The surface that this nanobody covers on the pyocin immunity protein from Vibrionaceae is a set of strands and their neighboring loops. The strands mix hydrophobic side chains with charged and polar ones. One loop carries a methionine and a tyrosine among acidic residues, while another offers a proline and a valine.

The target sequence is: MNYLDFIGCTYQDLVKNPKFAALITGNVPSTMDGYTEEFYIRTFDNGLEFQFDANSSVLKLIVATNPNFFMGDLKNISSKELVHQMMGKPVESMLEKKVPVLGVVGAWDKYKSVNGHAIQVLYEVGSAKVKSVFYR

The nanobody starts as: ELQLVESGGGLVQAGGSLTVSCAASGFTVSRYLMGWSRQAPGKERELVAYILRDGSTYYEDTVKGRFTISRDNAKNTLYLQMNSLKPEDTAMYYCARFNGKRPELAYWGQGTQVTVSG

Computed backbone of the complex, before any changes:
């Protein structure tokens, strides 16, 4: 399933879409503490998270945490080595870093999508295991 | 739509000064933790300065006393004033918006190049 097509759609339109509705069954939108310009909703199994702009209600970001939801060449890929083998050299990278006030930020690689979506692979703190993939 | 557009980079002589800017759209800069990072060729990206929602500022030790982060809320713009520049400050400088408890969700600009000669 290519749920990347949801990016750019409004929440109001997406709740009418049967595929989106099936993914979020029973879940309601939430906000992060102190960040009122965005809201998010997660799938029933918490494997996907959809983040929306609060003013426009447009979907801006998809966070995939379950490897089964990773798209294309990243599907079911769980290590940095395999990510590099399948996706090649990233266009941008960051190593794991402690950021005062914010805590430890895991390493990540960023790739340019041929479909116009930016792809960011986040690794777990202290390891080369894939934690999440961000689609924008 | 969310955008971060850096500008103001260029070539500057060692000991000189330069200010880079980050024009933000699609969100309000004062409602987020904002920061500057830099990346020299072949080096890791490093955070150099950030400003909290309450206006408090933080600096990496290598730039303390030389760099000043600020924001203009009316222009929705973040600034980094860099003084006493050294060749080691040569890097691509990136603006970032950080998302509180999930700093890995940061949005990054495309960067502006700062080159310090001498």
């Amino acid at each position: 399933m290519n749920y990347l097509d949801f990016i750019g759609c409004t929440y109001q339109d997406l709740v009418k879409n049967p595929k989106f509705a099936a993914l979020i069954t029973g879940n309601v939108p939430s906000t992060m503490d102190g960040y009122t310009e965005e809201f998010y909703i997660r799938t029933f199994d918490n494997g996907l998270e959809f983040q929306f702009d609060a003013n426009s209600s447009v979907l801006k970001l998809i966070v995939a945490t379950n490897p089964n939801f990773f798209m294309g060449d990243l599907k079911n890929i769980s290590s940095k080595e395999l990510v590099h083998q399948m996706m090649g050299k990233p266009v941008e990278s960051m190593l794991e870093k402690k950021v005062p006030v914010l805590g430890v930020v895991g390493a990540w690689d960023k790739y340019k999508s041929v479909n116009g979506h930016a792809i960011q692979v986040l690794y777990e703190v202290g390891s080369a295991k894939v934690k999440s993939v961000f689609y924008r | 739509e969310l955008q971060l557009v850096e500008s103001g980079g260029g070539l500057v002589q060692a000991g000189g000064s330069l200010t880079v800017s980050c024009a933000a759209s699609g969100f309000t800069v004062s409602r987020y933790l904002m920061g500057w990072s830099r990346q020299a060729p072949g080096k890791e990206r490093e955070l150099v300065a950030y400003i909290l929602r309450d206006g408090s500022t933080y600096y990496e030790d290598t730039v303390k006393g030389r760099f000043t982060i600020s924001r203009d809320n009316a222009k929705n713009t973040l600034y980094l004033q860099m003084n006493s520049l050294k060749p080691e400050d040569t890097a691509m400088y990136y603006c970032a918006r950080f998302n509180g408890k999930r700093p890995e969700l940061a949005y990054w600009g495309q960067g502006t190049q700062v080159t310090v000669s001498g």

All structures and effects here come from computing and comparing predicted interfaces, and none is measured. Numbering runs sequentially along each chain, without an antibody scheme. Mutations are always in the binder, and each mutant is made from and judged against the best design so far, the parent sequence. The starting nanobody cannot be placed reliably on the target, so its residues have no assignable contacts.

We begin with Y58V in CDR2 and F98M in CDR3, which exchange two aromatic rings for a short branched side chain and a flexible one. The predicted call is little change in binding. The placement remains uncertain, and neither mutation is kept.

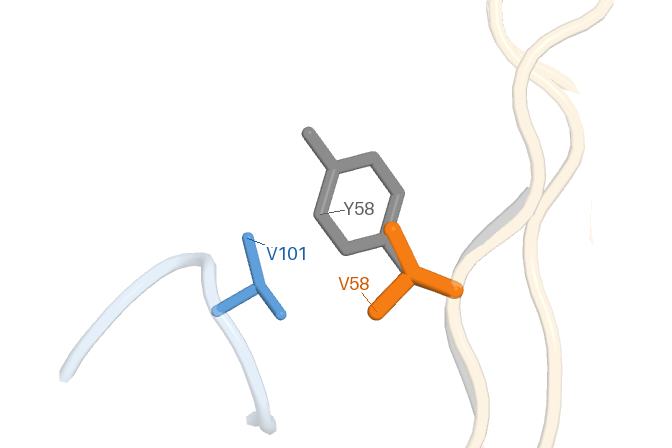
Y58V beside target V101, with the old binder laid onto the new pose and, as in all close-ups, the old side chain gray, the new one orange and target residues blue. Only one of the repeated predictions is pictured each time, with dashes for its possible hydrogen bonds; a bond that most other predictions lack is treated as absent in the text.

Next, Y58T shrinks the same CDR2 tyrosine, while in CDR3 G100I adds a branched side chain and R102K preserves a positive charge. Relative to the parent sequence, the trio is predicted to disfavor complex formation. Isoleucine may restrict the loop, but there is no dependable pose to check that against.

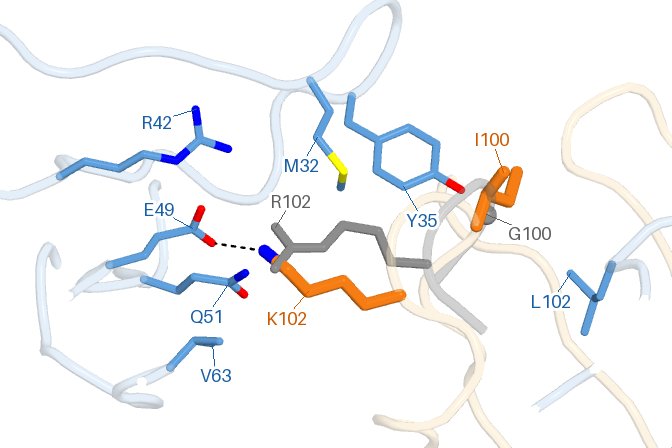
R102K and G100I among target M32, Y35, R42 and E49.

F27Y adds a hydroxyl in CDR1, while E104Q removes a charge and A106W adds a large ring in CDR3. This mutant is expected to bind much as the parent sequence does. It finds no settled orientation, and the mutations are dropped.

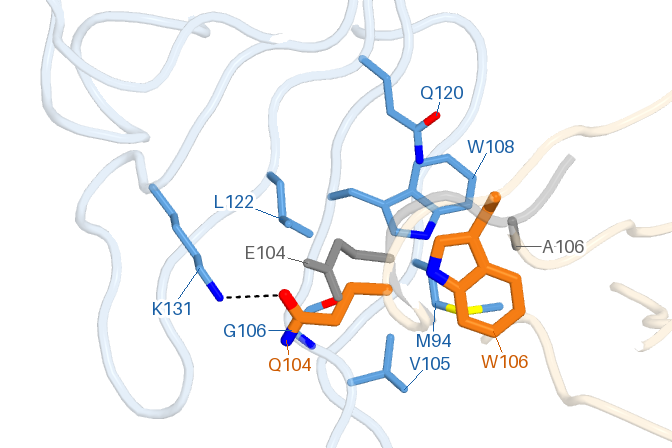
E104Q and A106W with target M94, V105, W108 and Q120.

R97K and R102E alter two CDR3 arginines, conserving one charge and reversing the other. Per the model, they probably leave recognition about where it was. With the complex still undefined, that says little about which charge either position prefers.

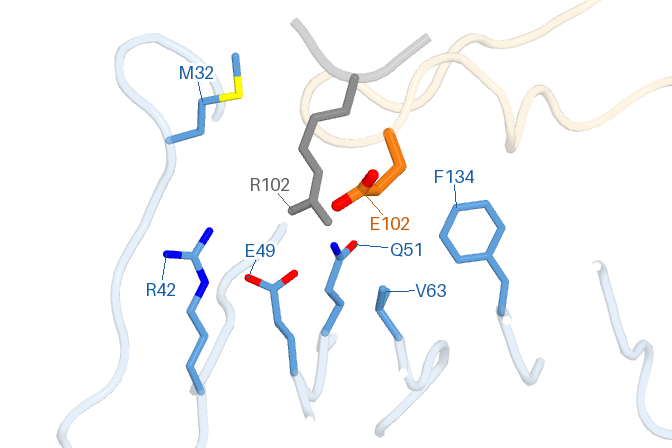
R102E with target M32, R42, E49 and F134.

F27N and R53N put small amides into CDR1 and CDR2, and E104K turns a CDR3 acid into a base. With these mutations, the predicted complex weakens. There are no trustworthy contacts to explain the loss or assign it to one position.

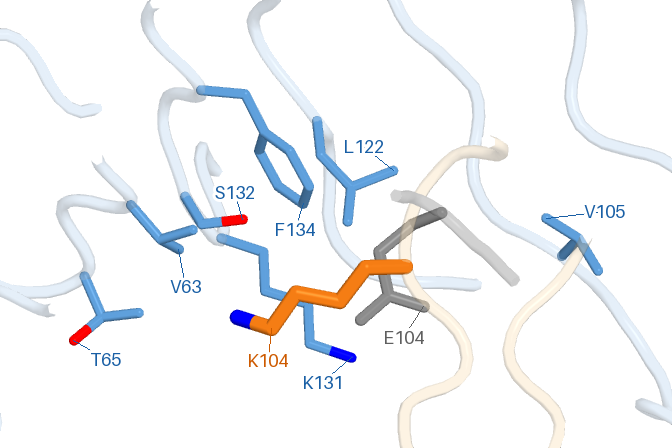
E104K near target V105, L122, K131 and F134.

N99F, G100V and A106W all make CDR3 more hydrophobic. The computed verdict is essentially unchanged binding, although contacts can now be read. F99 lies against target M32 and Y35, V100 grazes target V101 and L102, and W106 rests on target L102 and V105. Covering these nonpolar patches is apparently not enough, and the parent sequence stays.

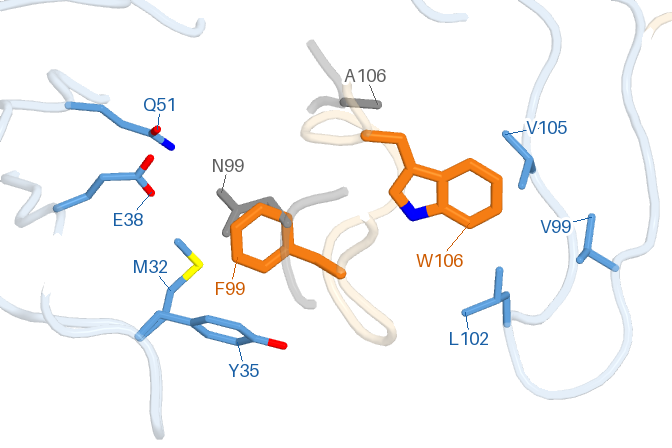
N99F and A106W with target M32, Y35, L102 and V105.

Y32R in CDR1 and Y50W in CDR2 replace two tyrosines with a cation and a larger ring. Against the parent sequence, modelled complex formation seems largely unaffected. Neither new side chain can be located on the target with confidence.

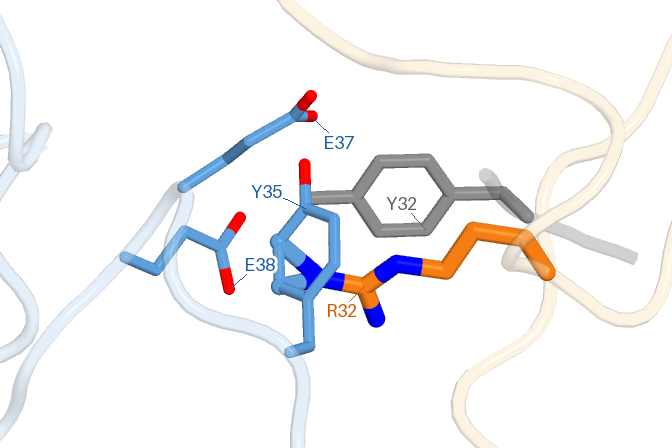
Y32R beside target Y35, E37 and E38.

Y32L and L33F shift an aromatic ring one step along CDR1, and Y107D puts an acid at the end of CDR3. By prediction, this mutant should bind about as avidly as the parent sequence. Its orientation is unresolved, and it is set aside.

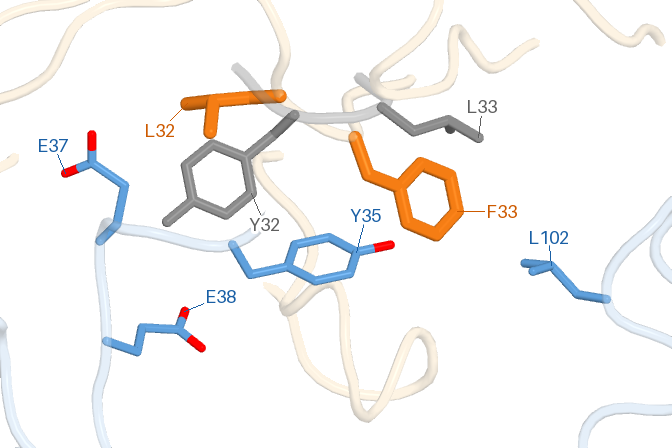
Y32L and L33F with target Y35, E37, E38 and L102.

L33I moves the branch point of a CDR1 side chain, and E104M trades a CDR3 charge for a flexible nonpolar chain. The model suggests that recognition is probably little altered. I33 meets target L102, while M104 lies on target L122 and F134 and hydrogen bonds through its backbone to target Q120. These are chemically sensible pairings, but they bring no clear gain, so the starting nanobody remains the parent sequence.

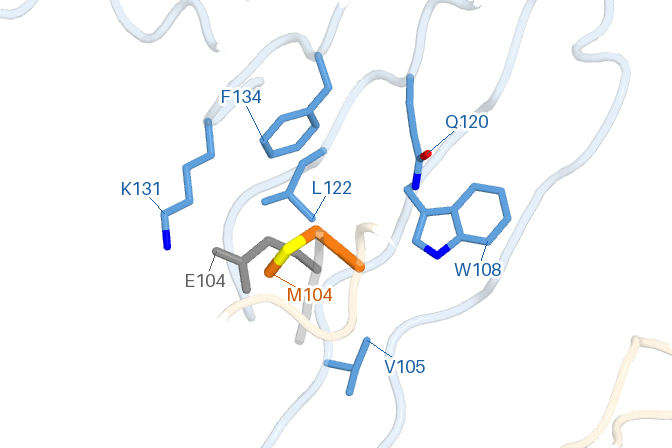
E104M among target V105, Q120, L122 and F134.

R31L removes a positive charge from CDR1, and G100S gives the CDR3 glycine a small hydroxyl side chain. Owing to this pair, the predicted complex strengthens, and both mutations enter the parent sequence. L31 leans on target E37, and S100 hydrogen bonds to target Y35 through both backbone and side chain. Serine may help fix CDR3 against that target loop, though its contribution cannot be separated from the leucine's.

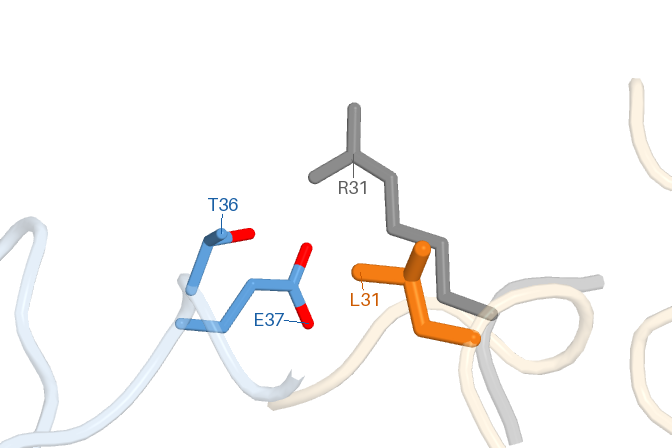
R31L beside target T36 and E37.

Y50E, R53Y and R97Q are made on this new background. In CDR2, Y50 covers target P100 and V101 and hydrogen bonds to the proline's backbone, while R53 bonds to the backbone of target G34. In CDR3, R97 only brushes target E38. The predicted call is sharply reduced binding, and the defined pose is lost. Glutamate is plausibly a poor substitute for a ring on a nonpolar loop, but the lost arginines could matter too.

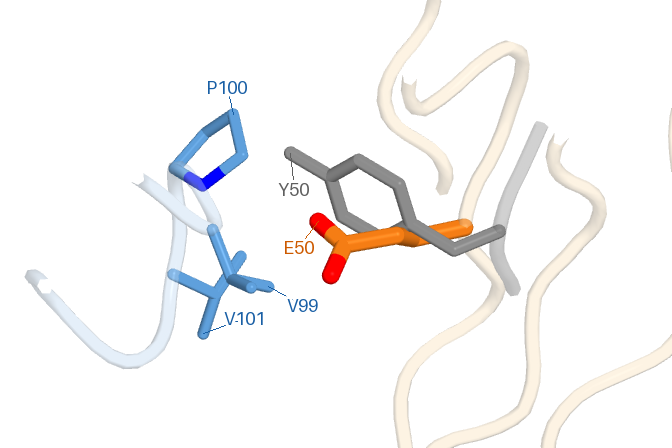
Y50E with target V99, P100 and V101.

L31R restores arginine where leucine contacts target E37, S100A removes the hydroxyl that bonds to target Y35, and A106L enlarges a residue whose backbone bonds to target R136. Relative to the parent sequence, the set seems to disfavor the modelled complex. R31 hydrogen bonds to target T36, and A100 and L106 retain the backbone bonds. Binder R97 gains a salt bridge to target E38, while framework R45 loses its backbone bond to target K97. Undoing the earlier changes at 31 and 100 may be the cost; the effect of L106 is not isolated.

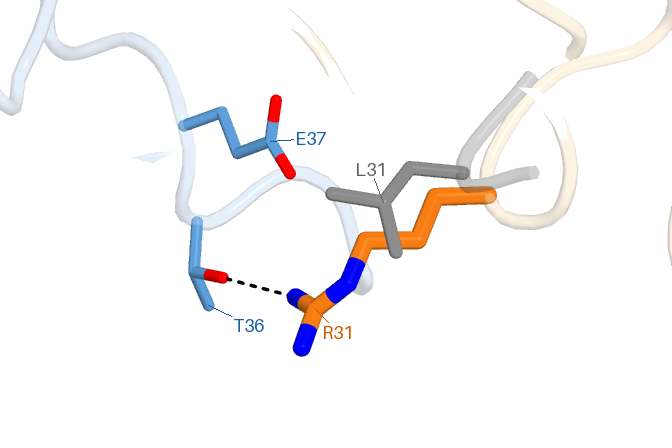
L31R beside target T36 and E37.

S100G, L105V and A106G trim three CDR3 residues that engage target Y35, F134 and R136, respectively. This mutant is expected to bind less avidly than the parent sequence. G100 only skims target M32 and Y35, and V105 scarcely reaches target Q120 and R136, although G106 keeps the backbone bond. Contacts shift elsewhere, including a new salt bridge from binder E60 to target K97, but these apparently cannot make up for a looser CDR3.

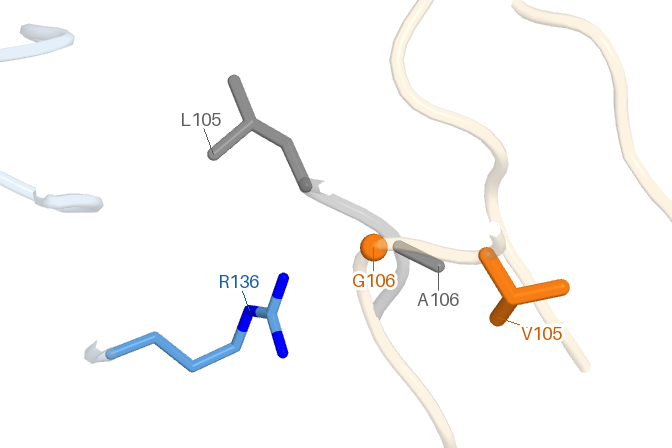
L105V and A106G near target R136, with the old binder laid onto the new pose.

Y50R, Y58N and P103L change three residues facing one hydrophobic stretch. Y50 sits on target P100 and V101, Y58 on target V101, and CDR3's P103 on target L102 and V105. Per the model, recognition is probably severely impaired, and no reliable placement survives. Polar replacements for both tyrosines would suit this stretch poorly, and removing proline may also reshape CDR3.

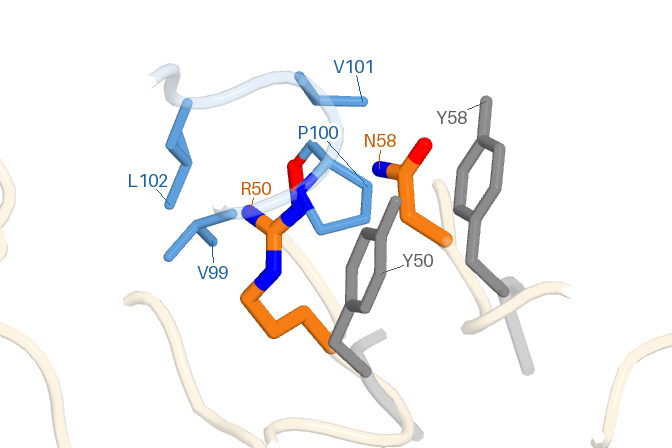
Y50R and Y58N with target V99, P100, V101 and L102.

K101I and R102Y remove adjacent positive charges from CDR3. K101 lies along target Y35 and bonds to the backbone of target D33. R102 touches target M32 and forms a salt bridge with target E49, but also sits near the like charge of target R42. With the two mutations, the computed complex weakens and its pose becomes uncertain. On this background, the lost polar links may outweigh any relief from repulsion.

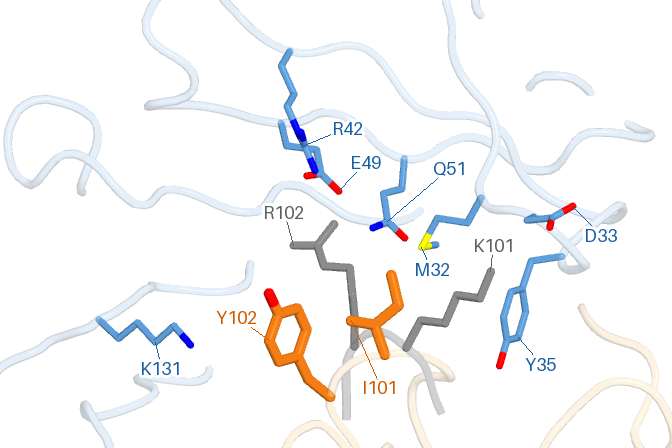
R102Y and K101I with target D33, Y35, R42 and E49, the mutant laid onto the earlier design's pose.

R97N shortens the arginine that grazes target E38, and L105W enlarges the leucine resting on target F134. The prediction is a large drop in binding. The nanobody can no longer be positioned reliably, so crowding of the tryptophan against the target's strands is only a guess at the cause.

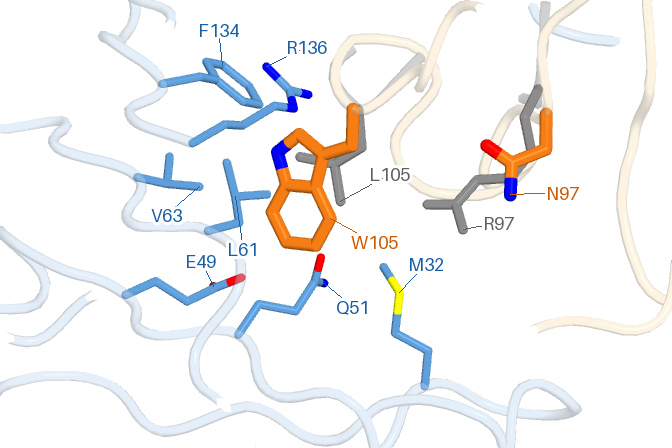
L105W and R97N with target L61, V63, F134 and R136.

K101I, R102Y and A106L come together next, altering the lysine at target D33 and Y35, the arginine near target E49 and R42, and the alanine whose backbone bonds to target R136. This mutant is predicted to bind far more avidly than the parent sequence, and all three mutations are carried forward. I101 settles on target M32. Y102 hydrogen bonds to target E49 and lies against it and target V63 and F134, plausibly keeping a polar link while covering nonpolar surface without charge repulsion. Elsewhere, binder Y32, R53 and N99 gain contacts with target E38, Y35 and Q51, respectively, while a few are lost, including the S100 side-chain bond to target Y35.

Only A106L separates this mutant from the unfavorable K101I and R102Y pair, so it makes the difference in this setting. Yet L106 shows just the backbone bond that alanine made, and it also appeared in a mutant that fared worse. It may support a loop shape that suits I101 and Y102, but its contacts do not explain the effect.

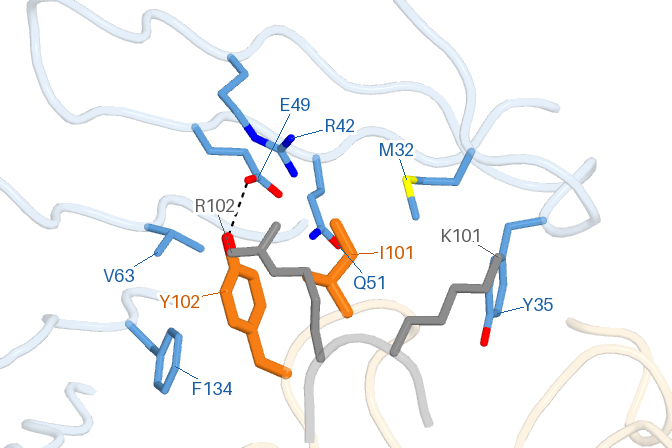
R102Y and K101I among target M32, R42, E49, V63 and F134.

S100T adds a methyl to the serine, which now rests on target Y35, bonds to it through the backbone and also bonds to target E38. L105M replaces the leucine nestled against target L61, F134 and R136. Relative to the parent sequence, the pair is predicted to strongly disfavor complex formation. T100 keeps the packing and the bond to target E38 but loses the backbone bond, and M105 no longer reaches target L61. Binder Y50 and L106 lose their hydrogen bonds to target P100 and R136. Despite gains such as a salt bridge from binder R97 to target E38, these modest changes in shape seem to disturb the fit across the interface.

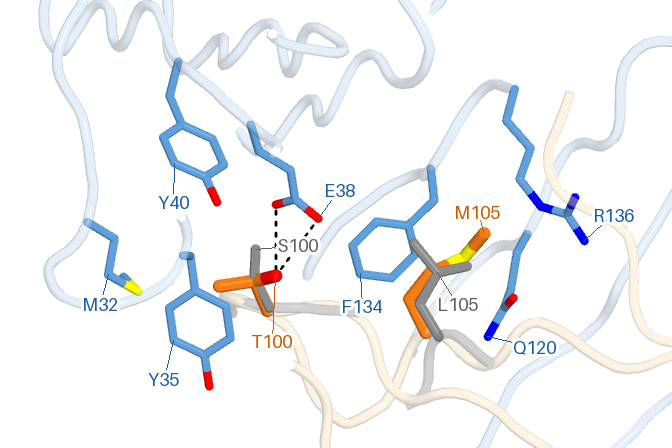
L105M and S100T with target Y35, E38, F134 and R136.

The best design overall carries R31L, G100S, K101I, R102Y and A106L. It is predicted to bind far better than the starting nanobody, with moderate confidence in the modelled interface.

Its sequence is: ELQLVESGGGLVQAGGSLTVSCAASGFTVSLYLMGWSRQAPGKERELVAYILRDGSTYYEDTVKGRFTISRDNAKNTLYLQMNSLKPEDTAMYYCARFNSIYPELLYWGQGTQVTVSG

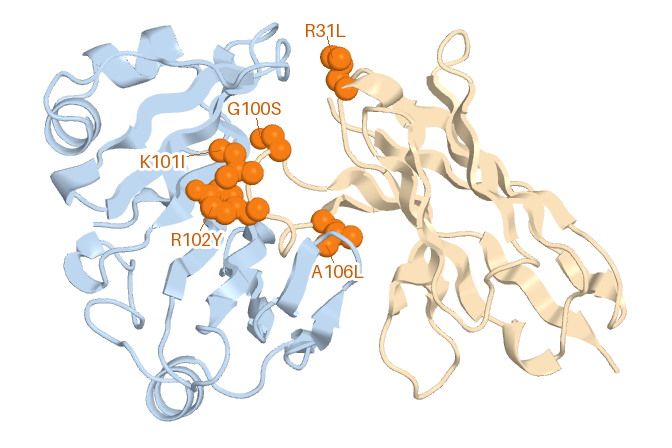
The whole final complex, with the target pale blue, the binder pale orange and side chains that differ from the start as orange spheres.

The predictions favor a binder whose CDR3 fits closely across this target's strands and loops. That means a small serine at 100 for target Y35 and E38, an aliphatic residue at 101 for target M32, and a tyrosine at 102 that can both bond to target E49 and cover target V63 and F134. The latter two are favored only when accompanied by leucine at 106. Leucine at 105 suits the patch around target L61 and F134, and backbone bonds from 100, 104 and 106 tie the loop down.

Around that core, the favored design has leucine at 31 against target E37, and tyrosines at 50 and 58 with proline at 103 along the target's hydrophobic stretch from V99 to L102. Framework E44 and R45, never varied, pair with target K97 and E92. The predictions argue against charge at 50, against trimming CDR3, and against reshaping 100 and 105 even conservatively. Since these mutations came in groups, they are best read as preferences for side chains that fit the target together.